Binder design against a DUF1858 domain-containing protein from Trichlorobacter

Target sequence: MTITLTADTSVLELVEHHPETEAVFERYTKRLGICICCECLFCSLKDVAARYELDLDELMARLNSAIESDLKESPCA

Starting antibody Fv, numbered sequentially along each chain: VH: QVQLVQSGAEVKKPGASVKVSCKASGYTSTEPLVSWVRQAPGQGLEWMGVIRLDGSTDYAQKLQGRVTMTTDTSTSTAYMELRSLRSDDTAVYYCARIFGSALDVWGQGTTVTVSS VL: DIQMTQSPSSLSASVGDRVTITCRASEDIDDELSWYQQKPGKAPKLLIYAATSLRTGVPSRFSGSGSGTDFTLTISSLQPEDFATYYCQQDYDLSTFGQGTKLEIK

This is the structural model for those sequences.
């Protein structure tokens, strides 16, 4: 169930496989005043970090944390 | 490499306004994402507000109606204007760059003294 | 507004001591917490972001822990240059700083 996140993973690929990661991008959107999913849907995470002056390690850590938390809180059906 | 250079110290009378500038250099982008923080003498840090990349702002509730934050992207400069000054607005005013979720680069501070 | 309460307000310690400073948020702020060091007459310096992540160039004796409402900054072995005032900051909804913790030489 776990995909491997890399700097080259796109926003689209990530939110398609892990919809819970939209909340992470929404926090950045609120902070930045821009919609990452609107403006950079096809960007790699590396490109998102570079374009919006984000810390890539922080971004990836937050995305991985969101995926891990959802797995714990979303029991298998 | 990113540096924030603020305008010089100001002395103002109660009721006046002050506008502090914060010029960014060393950016690969011309769009400063900044927050403003002040510190009264001997006191802690007080968050004032943020201006975002789309020009939207949020201000500390205490300062609503008295503060305006703007940017000039052509000069990579952010501005903070505080109106209707009172003696308890005497403080050092900092601009700081938002990087990710934190304020990683700070300006040198601008002392604003409000005295009758 | 989300209130940030730091504890203690001040403390005295000796070089080599292990020091902990806590910060409590009035609401769940997830991991949206940063720690700053400030020396007199200087601008604050970022130490920790995202509750636990060490800023590049900050000595590894500094660490952050916690999530939700309770957060801790730890200095594992205090050095002479660590005597300063420390602030936490939440950036979850608007932003607020804790009142600061002054760390003094014993």
């Amino acid at each position: 169930m776990t995909i491997t996140l890399t700097a080259d993973t796109s926003v689209l690929e990530l939110v398609e496989h892990h919809p819970e990661t939209e909340a992470v991008f929404e926090r950045y959107t609120k902070r930045l005043g821009i919609c990452i999913c609107c403006e950079c849907l096809f960007c790699s995470l590396k490109d998102v970090a570079a374009r919006y002056e984000l810390d890539l390690d922080e971004l990836m850590a937050r995305l991985n944390s969101a995926i891990e938390s959802d797995l714990k809180e979303s029991p298998c059906a | 490499q990113v540096q924030l250079v603020q305008s010089g110290a100001e002395v103002k009378k109660p009721g006046a306004s002050v506008k502090v500038s914060c010029k960014a250099s060393g950016y690969t982008s011309t769009e400063p994402l900044v927050s403003w923080v002040r510190q009264a003498p001997g006191q802690g840090l007080e968050w004032m507000g943020v201006i975002r990349l789309d020009g939207s702002t949020d201000y500390a509730q205490k300062l609503q109606g008295r503060v305006t934050m703007t940017t000039d992207t052509s000069t990579s400069t952010a501005y903070m204007e505080l109106r209707s000054l009172r003696s308890d607005d005497t403080a050092v005013y900092y601009c700081a760059r938002i990087f990710g979720s934190a304020l990683d680069v700070w300006g040198q501070g601008t002392t604003v003294t409000v005295s009758s | 507004d989300i209130q940030m309460t730091q504890s203690p307000s001040s403390l005295s310690a000796s070089v080599g001591d292990r020091v902990t400073i806590t910060c409590r948020a009035s609401e769940d702020i997830d991991d949206e917490l940063s720690w700053y060091q400030q020396k007199p007459g200087k601008a604050p310096k970022l130490l920790i972001y995202a509750a636990t992540s060490l800023r590049t160039g900050v000595p590894s004796r500094f660490s952050g822990s916690g999530s939700g409402t309770d957060f801790t900054l730890t200095i594992s072995s205090l050095q002479p240059e660590d005597f300063a005032t420390y602030y936490c900051q939440q950036d979850y909804d608007l932003s607020t700083f804790g009142q600061g913790t002054k760390l003094e030489i014993k």

Every structure and effect described here comes from a computer model of the interface, not from measurement.

1. Heavy-chain I98F was expected to help. The isoleucine, in CDR-H3, had made no steady target contact, whereas phenylalanine packed against target R31. A flat aromatic ring can lie along an arginine side chain, which may explain the gain. This variant became the parent, the design on which further changes were made.

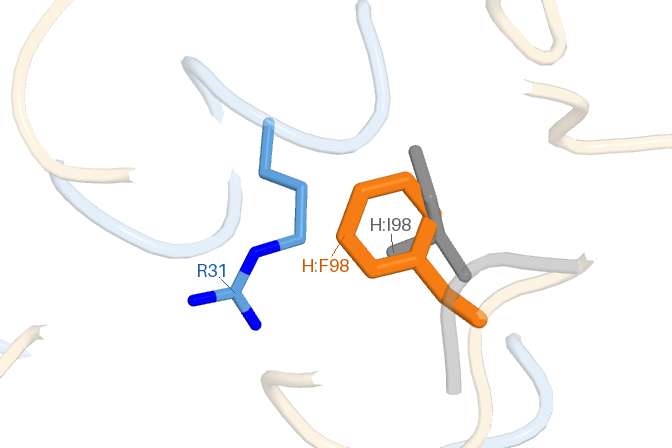
Heavy-chain I98F beside target R31, with the old side chain gray, the new one orange and the target blue. Dashes in these pictures mark polar contacts in a single prediction; the discussion ignores those that don't recur across predictions.

2. Next door, heavy-chain F99R was predicted to boost binding. Phenylalanine had rested against the target's E53, L54 and D55. Arginine kept the packing on L54 and D55, hydrogen-bonded to the backbone of E53 and L54, and formed a backbone-to-backbone bond with D55. A positive hydrogen-bond donor probably suited this acidic loop better than a ring. The change was kept.

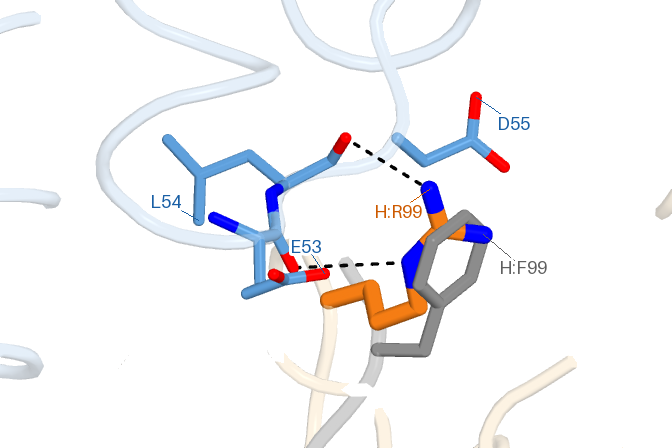
Heavy-chain F99R with target E53, L54 and D55.

3. With heavy-chain F98V, predicted binding diminished sharply. The model could not place the variant on the target with confidence. Since F98 had no steady target contact in this parent, the contacts did not explain the loss, though the ring may have supported the shape of CDR-H3. F98 stayed.

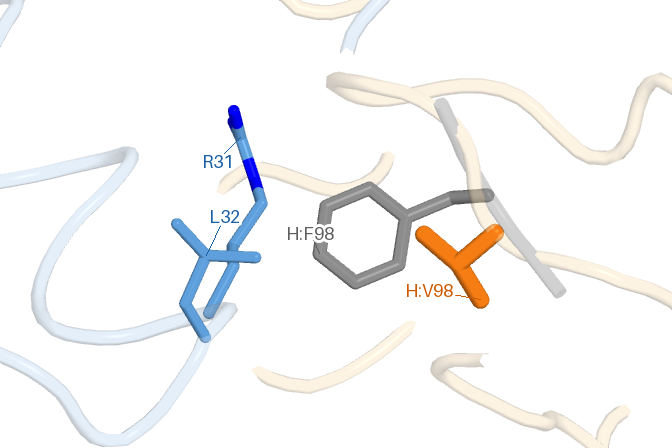
Heavy-chain F98V near target R31 and L32.

4. In CDR-H2, heavy-chain R52Y was expected to hurt. Arginine had packed along target R31, L32 and G33 while hydrogen-bonding to the backbone of K30. Tyrosine preserved the packing but lost that bond, suggesting that covering this surface was not enough. The parent was retained.

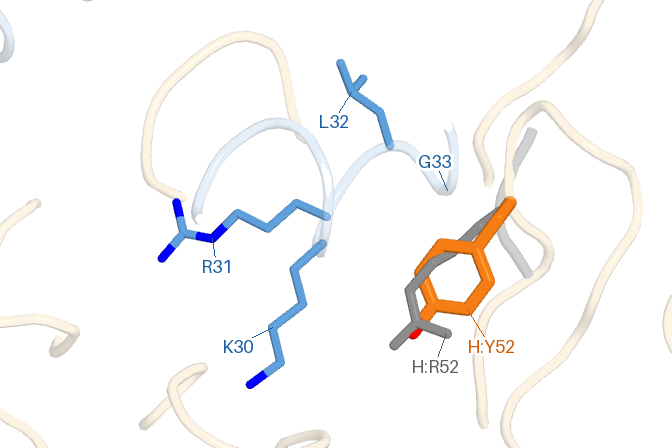
Heavy-chain R52Y with target K30, R31, L32 and G33.

5. Light-chain D30Q, in CDR-L1, left predicted binding about the same. The aspartate's salt bridge with target R27 disappeared, and glutamine found no lasting partner. That bridge seemed dispensable, perhaps because other acidic light-chain residues lay nearby. The change was not adopted.

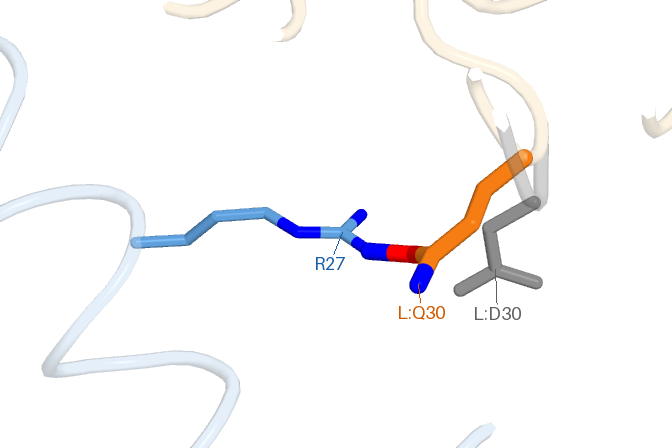
Light-chain D30Q beside target R27.

6. Together, heavy-chain R52K and D54N were predicted to diminish binding. Lysine kept the bond to the target's K30 backbone and the packing on L32 and G33, but no longer lay against R31. Asparagine touched target G33, as aspartate had, and added a bond to its backbone. Position 52 may need both the bonding and the broad surface of arginine, but the two changes could not be judged separately. Both were dropped.

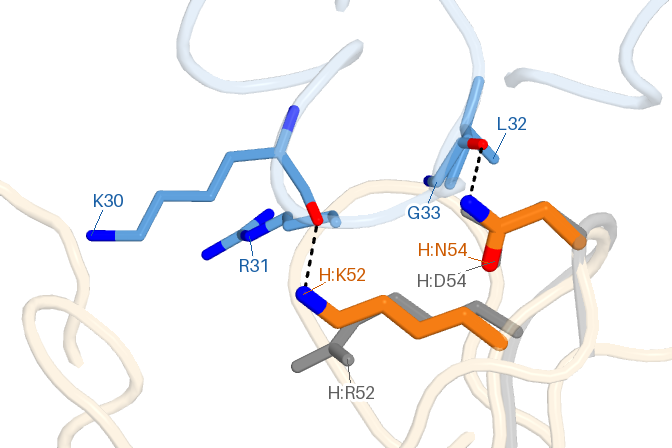
Heavy-chain R52K and D54N with target K30, R31, L32 and G33.

7. The CDR-H3 pair, heavy-chain S101D and A102G, was expected to help. Serine had hydrogen-bonded to target E58 and R62. Aspartate formed salt bridges with R27 and R62 and used its backbone to bond with R31 and E58, although its charge sat close to that of E58. Glycine grazed target R31, where alanine had made no steady contact. Pairing with the arginines plausibly outweighed the repulsion and the loss of several light-chain salt bridges, but glycine's flexibility may also have contributed. Both changes entered the parent.

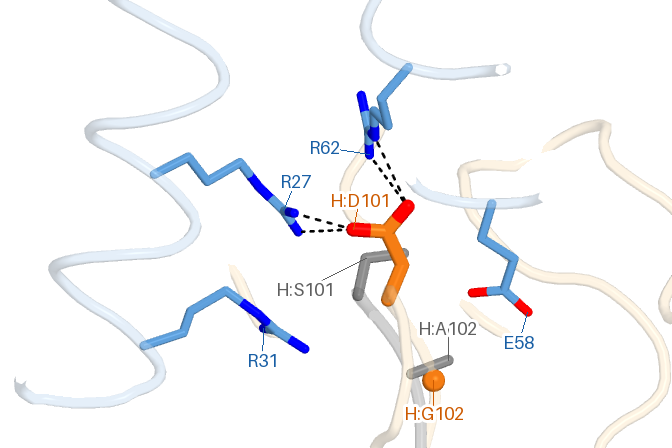
Heavy-chain S101D and A102G with target R27, R31, E58 and R62.

8. Light-chain E32Y and R55K, made together, were predicted to boost binding. In CDR-L1, tyrosine traded glutamate's salt bridge with target R27 for packing against R27 and R62. In CDR-L2, lysine formed salt bridges with target D55 and E58, which arginine had not steadily reached. Target R27 also switched its bridge from heavy-chain D101 to light-chain D91. Either the ring among arginines or the lysine among acids could account for the gain, and both were carried forward.

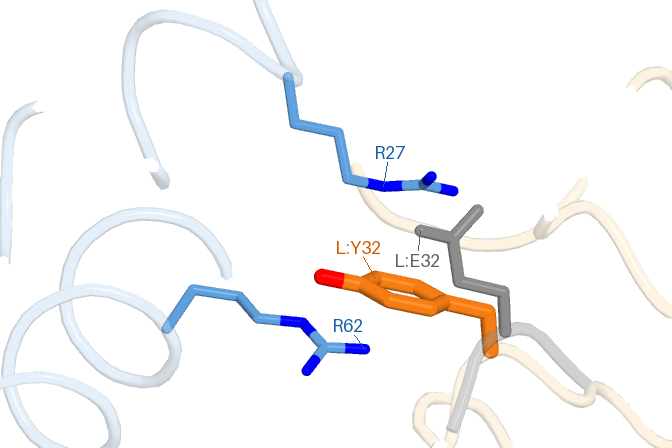
Light-chain E32Y with target R27 and R62.

9. Combining heavy-chain F98V and G100Y was expected to hurt. Valine only brushed target R31 and L32, against which phenylalanine had packed. Tyrosine kept glycine's backbone bond to R31 and added packing on target V24, R27, Y28, E58 and R62. However, heavy-chain R97 lost its salt bridge with target E53, and heavy-chain R99 lost its backbone bond with target D55. The new contacts apparently did not compensate, and the parent stood.

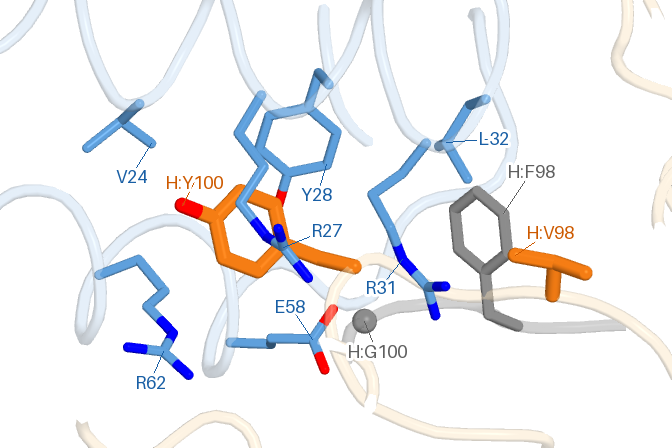
Heavy-chain G100Y and F98V with target V24, R27, Y28, R31, L32, E58 and R62.

10. Heavy-chain L33A with D101S was predicted to diminish binding greatly. Position 33, in CDR-H1, had little target contact with either side chain. Serine hydrogen-bonded to target E58 but gave up aspartate's salt bridge with R62 and its backbone bond to R31. This fitted the value of an acid at 101 suggested by variant 7, although removing the leucine might also have loosened the antibody's own packing. Neither change was kept.

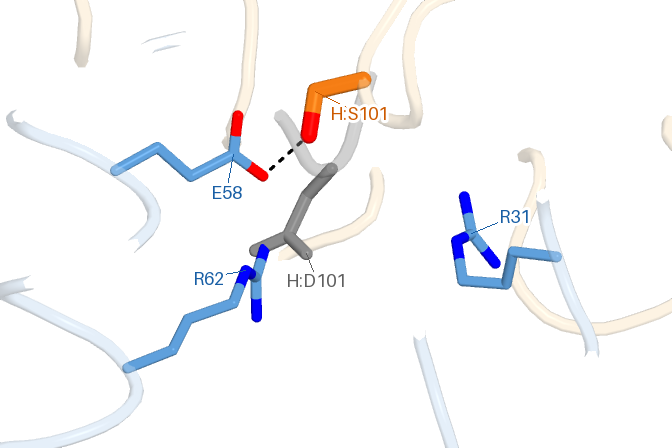
Heavy-chain D101S with target R31, E58 and R62.

11. Heavy-chain E31N plus G100Y was expected to hurt badly. In CDR-H1, asparagine just reached target Y52, while glutamate had lacked a steady contact. The tyrosine again kept the backbone bond to target R31 and pressed against Y28, E58 and R62. Meanwhile, heavy-chain R52 and L53 lost their packing on target R31 and L32, respectively, hinting at a shifted fit. The pair was discarded.

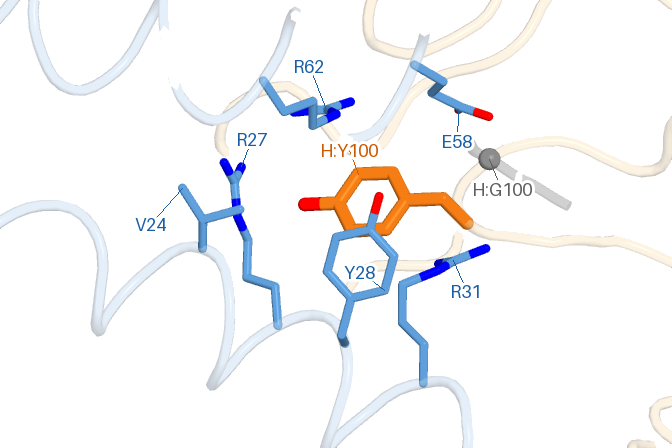
Heavy-chain G100Y with target V24, R27, Y28, R31, E58 and R62.

12. On its own, heavy-chain G100Y was predicted to diminish binding steeply. Tyrosine packed on target Y28 and R62 and hydrogen-bonded to R62, but glycine's backbone bond to R31 was gone. Heavy-chain R97 and R99 also lost contacts with the target's acidic loop. In all three variants carrying this tyrosine, contacts were lost elsewhere, so its bulk probably kept the antibody from seating closely. Glycine remained.

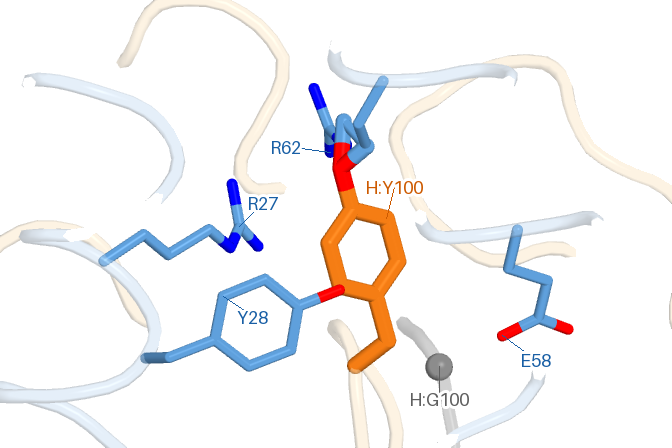
Heavy-chain G100Y with target R27, Y28, E58 and R62.

13. For heavy-chain F98V with light-chain Y49V, the prediction was a large loss of binding. Valine at 98 packed on target R31 but not L32. At framework position 49, valine scarcely met target E58, against which tyrosine had rested. Both smaller side chains covered less of the target, though their shares of the loss were unclear. The parent was unchanged.

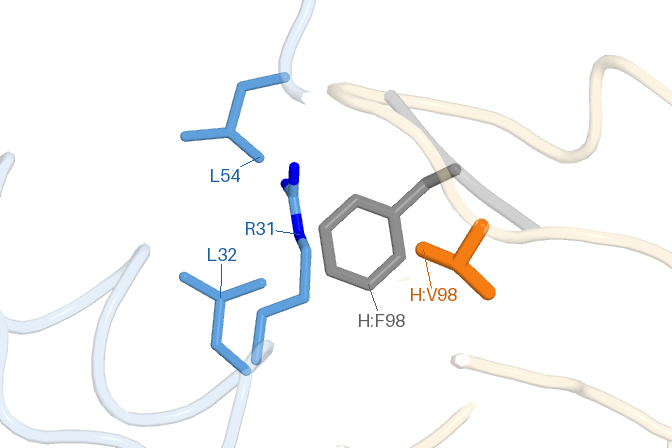
Heavy-chain F98V near target R31, L32 and L54.

14. Heavy-chain F98V alone, now on the later parent, was expected to hurt severely. Packing on target L32 was again lost, as were the backbone bonds from heavy-chain R99 to target D55 and from heavy-chain D101 to target R31. As in variant 3, the ring seemed to matter beyond its own contacts, possibly by bracing CDR-H3. F98V and G100Y each did more predicted harm alone than together, which the contacts did not explain. Phenylalanine was retained.

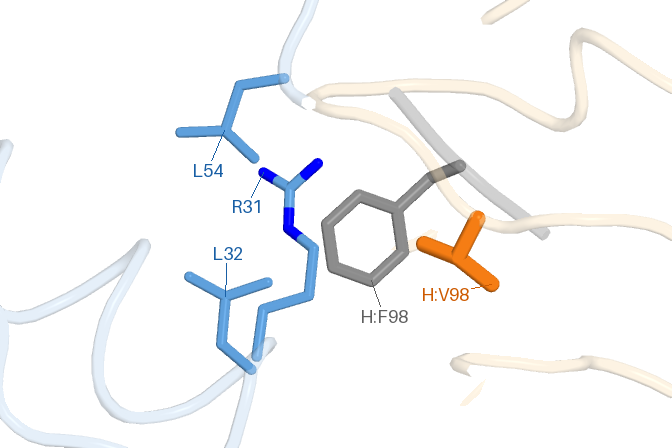
Heavy-chain F98V with target R31, L32 and L54.

15. Heavy-chain L53A, in CDR-H2, was predicted to diminish binding considerably. Leucine had packed against target L32 and I34. Alanine preserved the backbone-to-backbone bond with L32 and the contact with I34, but lost the packing on L32. Heavy-chain R97 also lost its bridge to target E53. This hydrophobic patch evidently called for a larger nonpolar side chain, and leucine stayed.

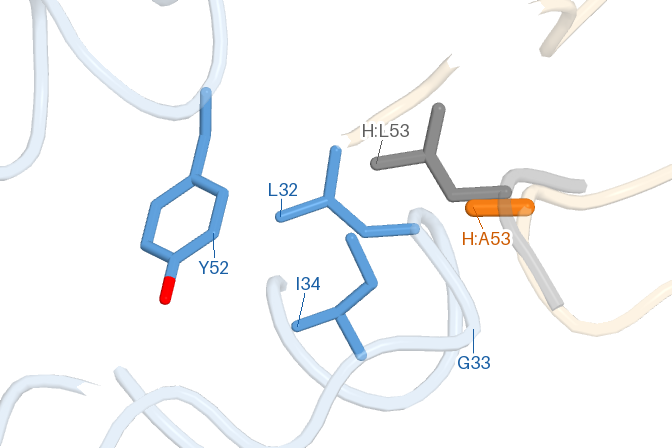
Heavy-chain L53A with target L32, G33, I34 and Y52.

The best design was variant 8, carrying heavy-chain I98F, F99R, S101D and A102G with light-chain E32Y and R55K. Its interface was modelled with confidence, and it was predicted to bind far better than the starting antibody.

Final sequence: VH: QVQLVQSGAEVKKPGASVKVSCKASGYTSTEPLVSWVRQAPGQGLEWMGVIRLDGSTDYAQKLQGRVTMTTDTSTSTAYMELRSLRSDDTAVYYCARFRGDGLDVWGQGTTVTVSS VL: DIQMTQSPSSLSASVGDRVTITCRASEDIDDYLSWYQQKPGKAPKLLIYAATSLKTGVPSRFSGSGSGTDFTLTISSLQPEDFATYYCQQDYDLSTFGQGTKLEIK

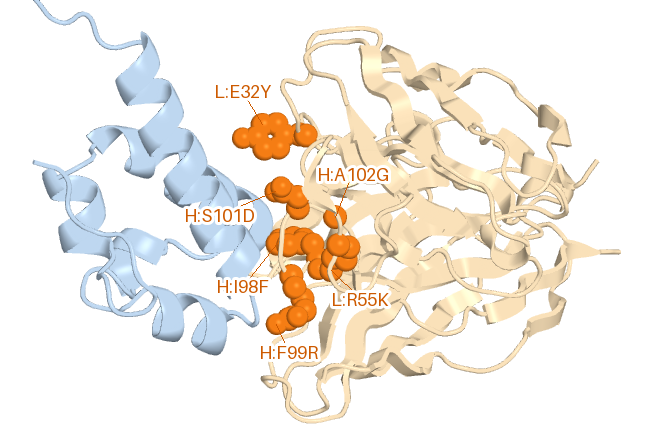
The whole final complex, with the target pale blue, the binder pale orange and side chains that differ from the start shown as orange spheres.

The predictions favored matching three neighboring parts of the target. Along its K30 to I34 stretch, they favored an aromatic ring at heavy-chain 98, leucine at heavy-chain 53, and arginine at heavy-chain 52 for both packing and backbone bonding. The acidic region of target E53, D55 and E58 suited positive partners: heavy-chain R97 and R99, and light-chain K55. Target R27, R31 and R62 suited acids and a ring, supplied by heavy-chain D101 and light-chain D31, D91 and Y32. Support for heavy-chain D101 and light-chain Y32 and K55 came from paired changes, while heavy-chain R97 and light-chain D31 and D91 were never varied.

The predictions argued against shrinking heavy-chain F98 or L53, replacing heavy-chain R52, or putting a bulky ring in place of heavy-chain G100. Extra contacts at one position were a poor trade when they disturbed the fit elsewhere.